The starting design was an 82-residue minibinder with two helices joined by a loop, set against a replication initiation protein from the Terrabacteria group (possibly a single domain of it). All structures and binding outcomes described here were computed rather than measured.

Target sequence: MTHEFDSIIAIADELEISRQALNRKAKRLNIDLSKKSFTDKEWKLLALTKRKPKTSTSSNYVDTFTAQQLAEKDDLINYLKSQIKEKDKQIDHAQQLQLIAEQRLTETNKTLITYQEKENQPKKGFWQRLFK

Starting design: SGLSNAETIAHLQRIIELYRREIASARRQMRLQREFARRVENGDDDETLESIRAYHRELERLDREIQRDLDAIAREDDALAQ

The predicted pose of the binder on its target:
């Protein structure tokens, strides 16, 4: 089932939180509030901290499903952290590559200047034309 | 090689610009790495899945830009060696 609402204020009222708290929570969970329509998974994530002092079977079911969704998010976070750790090692190597690139940039500039000076050197023909 | 002096100057100027772009991209990666590490150490609760995904995506984008620039430099070097 989907959960549909007329406004973002209606969403915040249903969850018994402020509009600002709803916006922060949706941003953290990467859930788009502008559609005002949510899957069961999205709605359960938004409602996670909305707690009634009720221990019914439906409360236990929601807690279990929410725990599974949070575990899936934690697995994705851990995967991305592992990839970032590997990338960070590659970026540490990039410091050496950046220094090499800066050296080659300096060498290339020196070579360029040499070729530009060849264009500007007076030549025998130049002086002959000037004095003729 | 059969390159004129003007053609050689043009290749060298392109190589210089490509190195400048590669260096800028590598410096941006290192800044992002330091900024992300600082946020993690500060325990910022807003640094969740969205922030980690954005950081990873930007690092990958910069990697692709760096590789394209290095490949272009290699092509310019090949042209100079011909």
């Amino acid at each position: 089932m989907t959960h549909e609402f007329d406004s973002i204020i209606a969403i915040a009222d249903e969850l018994e939180i402020s509009r600002q708290a709803l916006n922060r929570k949706a941003k953290r969970l990467n859930i788009d509030l502008s559609k005002k329509s949510f899957t069961d998974k999205e709605w359960k994530l938004l409602a996670l901290t909305k707690r009634k002092p009720k221990t019914s079977t439906s409360s236990n079911y929601v807690d279990t499903f929410t725990a599974q969704q949070l575990a899936e998010k934690d697995d994705l976070i851990n995967y991305l952290k592992s990839q970032i750790k590997e990338k960070d090692k590659q970026i540490d190597h990039a410091q050496q590559l950046q220094l090499i690139a800066e050296q080659r940039l300096t060498e290339t500039n020196k070579t360029l200047i040499t070729y530009q000076e060849k264009e500007n050197q007076p030549k025998k023909g130049f002086w002959q034309r000037l004095f003729k | 090689s059969g390159l004129s002096n003007a053609e050689t100057i043009a290749h060298l100027q392109r190589i210089i610009e490509l190195y400048r772009r590669e260096i800028a991209s590598a410096r941006r990666q290192m800044r992002l790495q330091r900024e992300f590490a600082r946020r993690v150490e500060n325990g910022d609760d807003d640094e969740t899945l969205e922030s980690i995904r954005a950081y990873h995506r930007e690092l990958e984008r910069l990697d692709r830009e760096i590789q394209r620039d290095l490949d272009a430099i290699a092509r310019e070097d090949d042209a100079l060696a011909q």

Binder helix 1 ran along a helical stretch of the target, with Ile9, Leu12, Ile16, Tyr19 and Ile23 forming a hydrophobic stripe against target residues from Gln98 to Glu119. Helix 2 lay against the segment from Leu76 to Asp88. Every substitution below was made in the binder, on the running best, which was initially the starting design.

## Variant 1

Glu17→Asp/Glu47→Ile altered residues in helix 1 and the loop, neither in steady contact with the target. The pair was predicted to be harmless but offered no gain and was not kept. Neither replacement engaged the target, which probably explained the tolerance despite some rearranged contacts elsewhere.

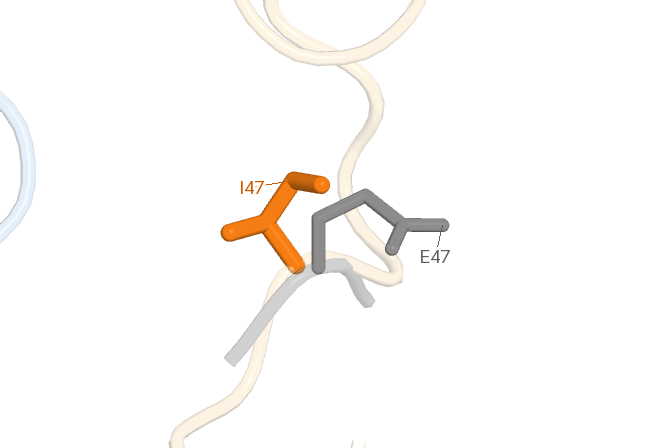
Glu47→Ile, with no target residue near enough to draw; close-ups show old side chains in gray, new ones in orange and target residues in blue. Here and below, any dashes link polar atoms that lie close in one sampled model; only those that persist from model to model count as bonds in the text.

## Variant 2

Glu50→Asp/Glu60→Gln fell in helix 2, where Glu50 had no lasting contact and Glu60 grazed target Lys87. The predicted effect was neutral, and the running best stood. Neither new residue held a contact, suggesting that both positions were peripheral.

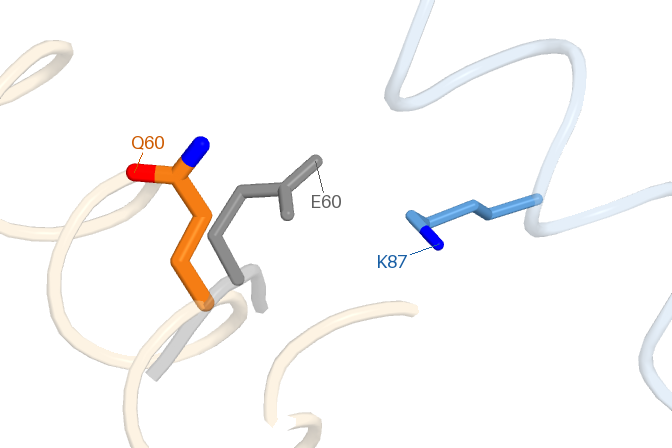
Glu60→Gln with target Lys87.

## Variant 3

Tyr19→Phe/Thr48→Asp changed a helix 1 ring resting on target Ala101, Arg104 and Leu105, along with an unengaged loop residue. Predicted to be harmless, the variant did not displace the running best. Phe19 kept the same partners, so the tyrosine hydroxyl appeared dispensable.

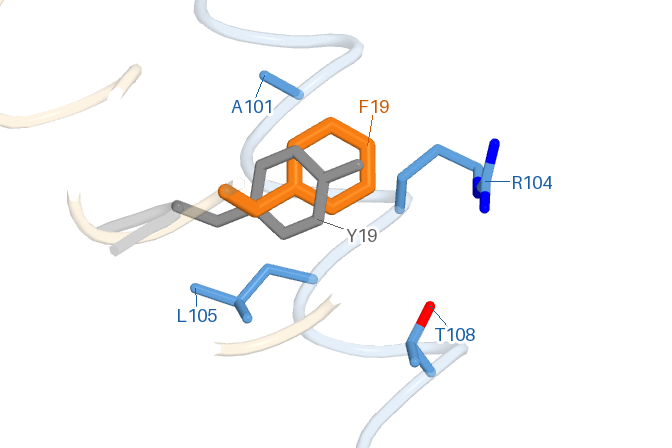
Tyr19→Phe with target Ala101, Arg104, Leu105 and Thr108.

## Variant 4

Met30→Tyr/Ile52→Asp replaced a helix 1 residue lying against target Ile91 and Gln95 and a helix 2 residue against Leu80. The prediction was essentially unchanged, and neither substitution was retained. The binder shifted, leaving Tyr30 brushing Gln95 and Asp52 without a steady partner. The contacts did not explain why the lost packing was tolerated.

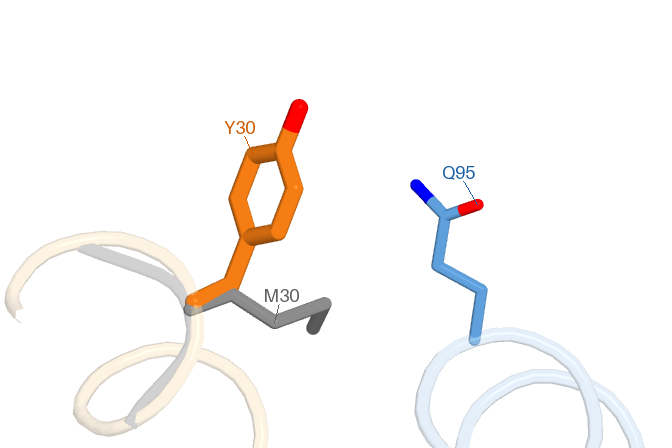
Met30→Tyr with target Gln95.

## Variant 5

In Leu12→Lys/Glu60→Arg, the original helix 1 leucine nestled among target Thr108, Thr111 and Leu112, while Glu60 only skimmed Lys87. This variant was predicted to be very harmful and was discarded. It could not be placed reliably on the target. A charge in the hydrophobic stripe was the likeliest cause, although Arg60 might also have repelled Lys87.

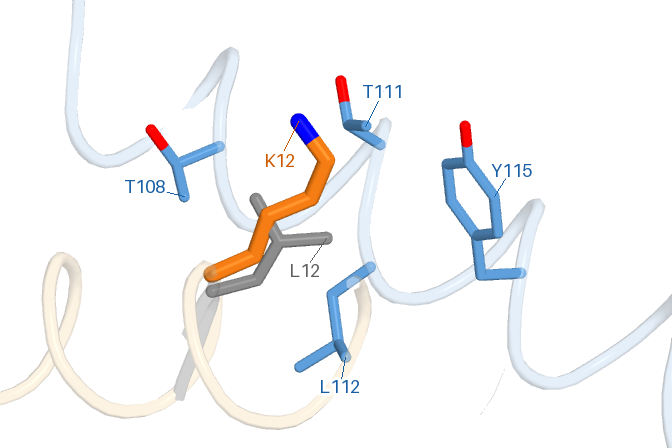
Leu12→Lys with target Thr108, Thr111, Leu112 and Tyr115.

## Variant 6

Ile9→Leu/Leu12→Met changed the same leucine and its neighbor one turn away, which contacted target Leu112, Tyr115, Gln116 and Glu119. The pair was rejected, with a strongly harmful predicted effect. No dependable binding arrangement emerged. Both replacements were hydrophobic, so side-chain shape probably mattered at one or both positions.

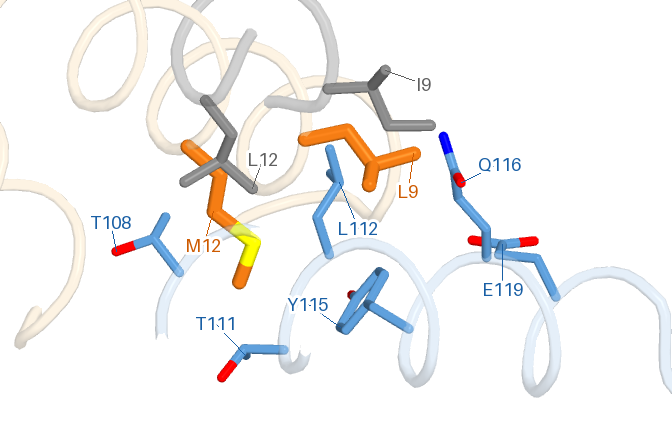
Ile9→Leu/Leu12→Met with target Thr108, Thr111, Leu112, Tyr115, Gln116 and Glu119.

## Variant 7

Ile15→Gln/Leu59→Glu placed polar groups where helix 1 met target Thr108 and helix 2 met Lys87. Together they were predicted to be very harmful, and the running best remained. The binder's position became uncertain. Loss of nonpolar packing was a plausible cause, though neither site could be singled out.

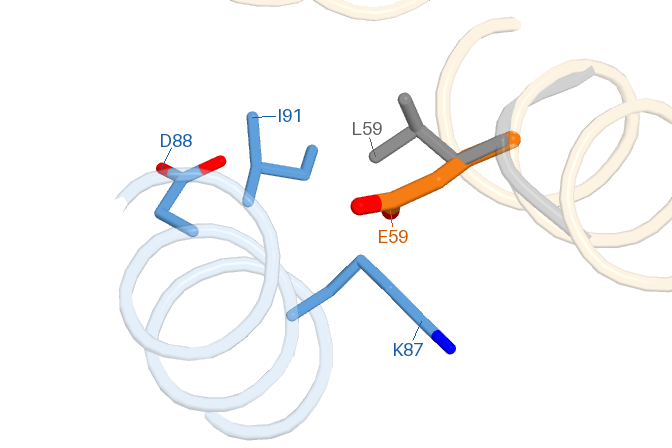
Leu59→Glu with target Lys87, Asp88 and Ile91.

## Variant 8

Tyr19→Trp/Arg53→Lys enlarged the ring facing target Ala101, Arg104 and Leu105 and exchanged a helix 2 residue that just reached Leu80. The combination was predicted to be harmless, without earning a place in the running best. Trp19 preserved the packing, and Lys53 lightly touched target Leu76 and Leu80. Position 19 thus seemed to accept aromatic rings of different sizes.

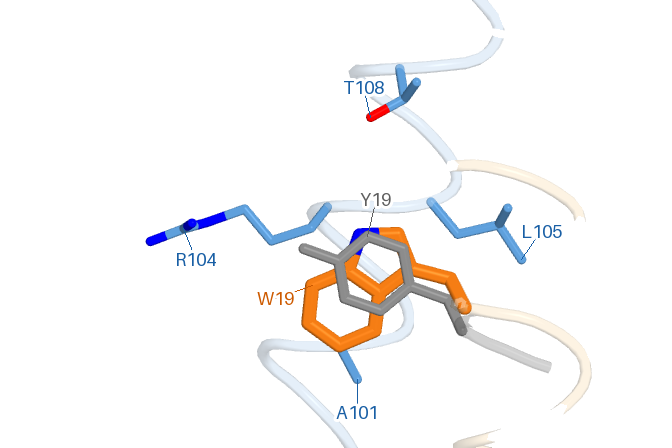
Tyr19→Trp with target Ala101, Arg104, Leu105 and Thr108.

## Variant 9

Ile9→Lys/Met30→Leu affected two helix 1 contacts, the first with target Leu112, Tyr115, Gln116 and Glu119, the second with Ile91 and Gln95. The variant was predicted to be harmful and was dropped. Its contacts could not be assigned with confidence. Since position 30 had tolerated tyrosine, the more likely liability was a lysine facing Leu112 and Tyr115.

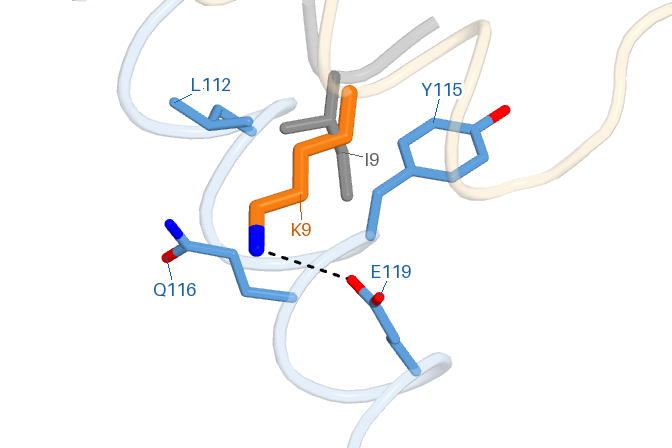
Ile9→Lys with target Leu112, Tyr115, Gln116 and Glu119.

## Variant 10

Leu12→Ile/Ile16→Lys altered the middle of the stripe, where Leu12 met target Thr108, Thr111 and Leu112, and Ile16 met Leu105, Thr108, Asn109 and Leu112. A very harmful effect was predicted, and neither substitution was kept. Modelling gave no trustworthy complex. Branching near the backbone at position 12, a buried charge at 16, or both may have spoiled the fit.

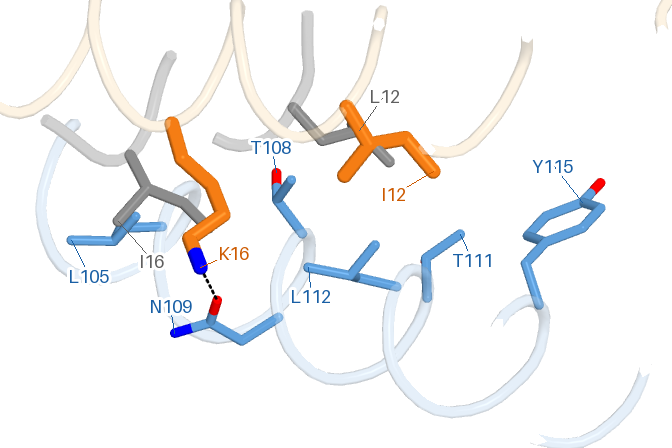
Leu12→Ile/Ile16→Lys with target Leu105, Thr108, Asn109, Thr111 and Leu112.

## Variant 11

Leu12→Thr/His56→Thr shortened the side chain beside target Thr108, Thr111 and Leu112, as well as a helix 2 residue resting on Ile84. The pair was predicted to be highly harmful and was set aside. The binder had no well-defined placement. Every variant lacking Leu12 had fared much worse, implicating that leucine, although it was never changed alone.

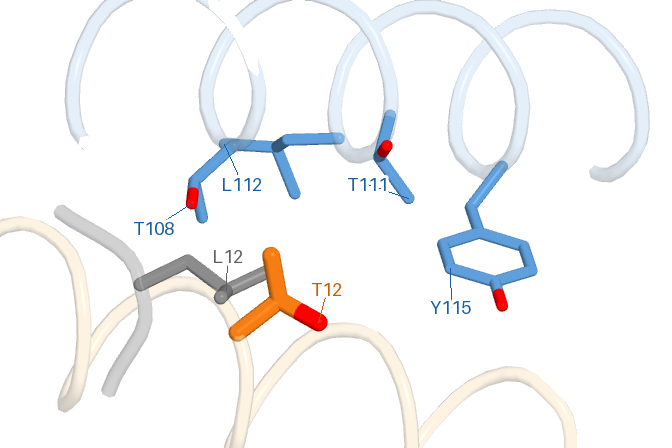
Leu12→Thr with target Thr108, Thr111, Leu112 and Tyr115.

## Variant 12

Ile16→Ser/Glu50→Trp replaced the isoleucine against target Leu105, Thr108, Asn109 and Leu112, plus an unengaged helix 2 glutamate. The substitutions were predicted to be harmless, leaving the running best unchanged. The binder shifted, Ser16 hydrogen-bonded to Asn109, and Trp50 found no steady partner. That bond and new contacts around target Ile84, Lys87 and Asp88 may have offset the lost packing.

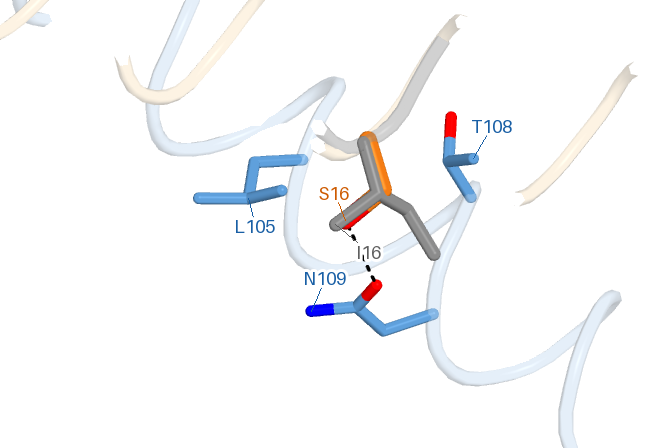
Ile16→Ser with target Leu105, Thr108 and Asn109.

## Variant 13

Glu22→Ile/Ile52→Tyr changed a helix 1 residue that grazed target Ala101 and the helix 2 residue lying on Leu80. This variant was predicted to be helpful and became the running best. Ile22 packed against target Leu97, while Tyr52 kept Leu80 and added packing and a hydrogen bond with Gln83. The isoleucine probably extended the hydrophobic stripe, and tyrosine seemed suited to a partly polar patch, but their contributions were not separated.

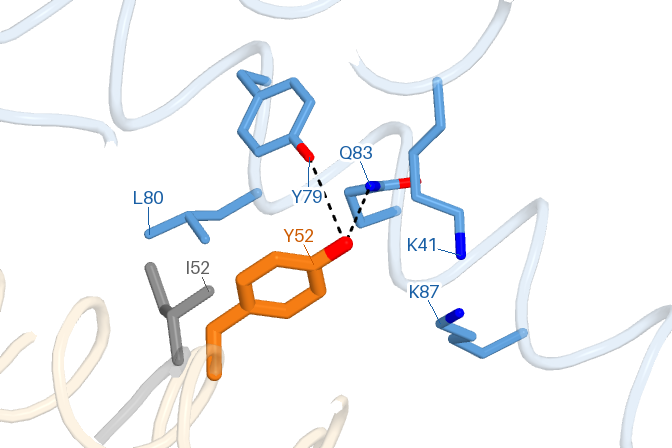
Ile52→Tyr with target Tyr79, Leu80, Gln83 and Lys87.

## Variant 14

Glu47→Leu/His56→Glu involved loop and helix 2 residues that lacked steady target contacts in the running best. A helpful effect was predicted, and both substitutions were carried forward. Glu56 formed a salt bridge with target Lys87, and Leu47 brushed Lys73 and Leu76. Lys87 had lost its salt bridge to binder Asp63 in the preceding variant, so a new acidic partner plausibly helped, though Leu47 may also have contributed.

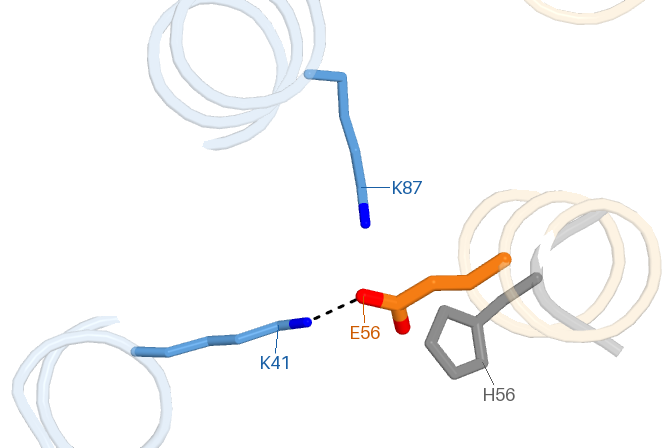
His56→Glu with target Lys41 and Lys87.

## Variant 15

Gln29→Met/Gln33→His replaced two helix 1 glutamines: the first just reached target Ala94, and the second lay against Ile91 and hydrogen-bonded to its backbone. Predicted to be helpful, the pair joined the running best. Met29 packed against target Gln90 and Ala94, while His33 settled among Ile84, Lys87, Asp88 and Ile91 and hydrogen-bonded to Asp88. Together they probably covered this mixed polar and nonpolar surface more fully.

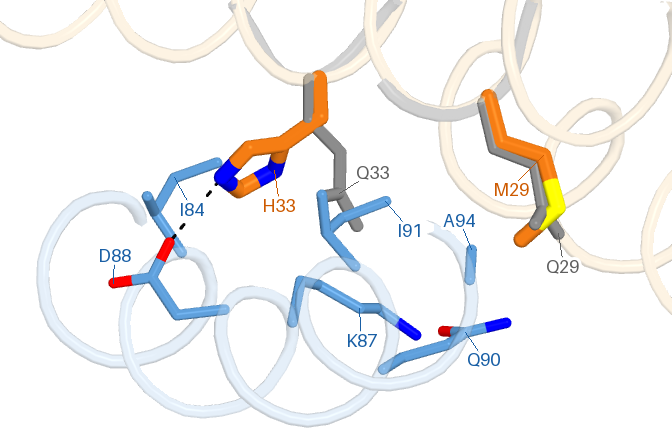
Gln29→Met/Gln33→His with target Ile84, Lys87, Asp88, Gln90, Ile91 and Ala94.

## Variant 16

Asn5→Glu/Glu41→Leu altered both ends of helix 1. Asn5 had hydrogen-bonded to target Glu119 and the Tyr115 backbone, and Glu41 had skimmed Lys81. The variant was predicted to be harmless but no better, and was not adopted. Glu5 rested against Tyr115 and Leu41 made no lasting contact, suggesting that those hydrogen bonds were not essential.

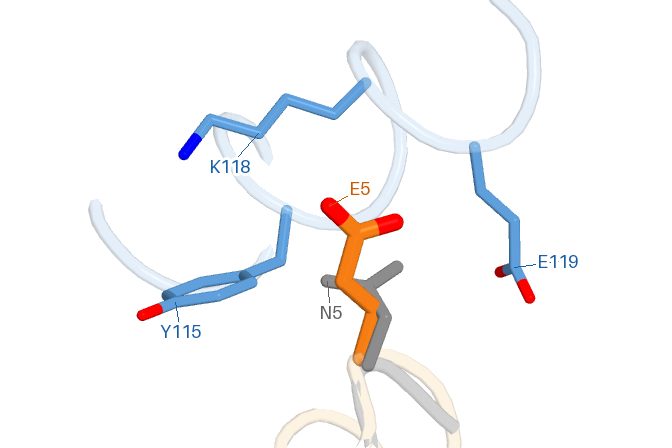
Asn5→Glu with target Tyr115, Lys118 and Glu119.

## The overall best design

Variant 15 was the best overall and was predicted to be far better than the start. It carried Glu22→Ile/Gln29→Met/Gln33→His/Glu47→Leu/Ile52→Tyr/His56→Glu. In its confidently modelled interface, the loop also made backbone hydrogen bonds to target Lys73, and binder Asp45 formed a salt bridge with target Arg24.

Final sequence: SGLSNAETIAHLQRIIELYRRIIASARRMMRLHREFARRVENGDDDLTLESYRAYERELERLDREIQRDLDAIAREDDALAQ

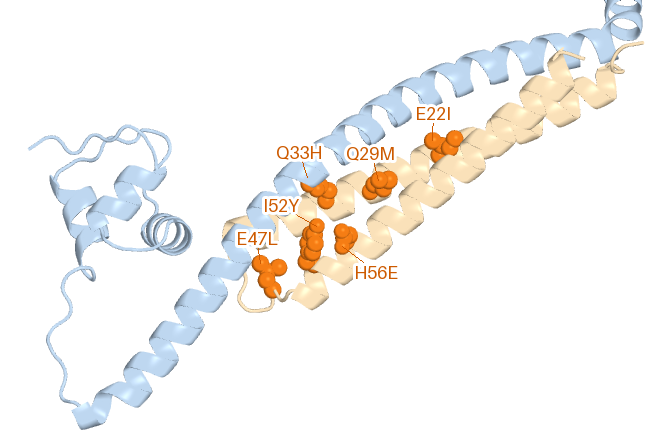
The whole final complex, with the target in pale blue, the binder in pale orange and side chains that differ from the start as orange spheres.

## What the predictions favored

The predictions favored a closely fitted hydrophobic stripe against target Leu105 through Tyr115, with binder Leu12 and probably Ile9 at its core. Position 19 accepted each aromatic residue tried, and position 16 accepted either isoleucine or a hydrogen-bonding serine.

Farther along, the favored design, assembled from paired substitutions, had nonpolar side chains at 22 and 29 facing target Leu97 and Ala94. It had hydrogen-bonding rings at 33 and 52 for target Asp88 and Gln83, and an acid at 56 for Lys87.

The predictions argued against replacing binder Leu12 even conservatively, placing lysine at 9 or 16, or making 15 and 59 polar together.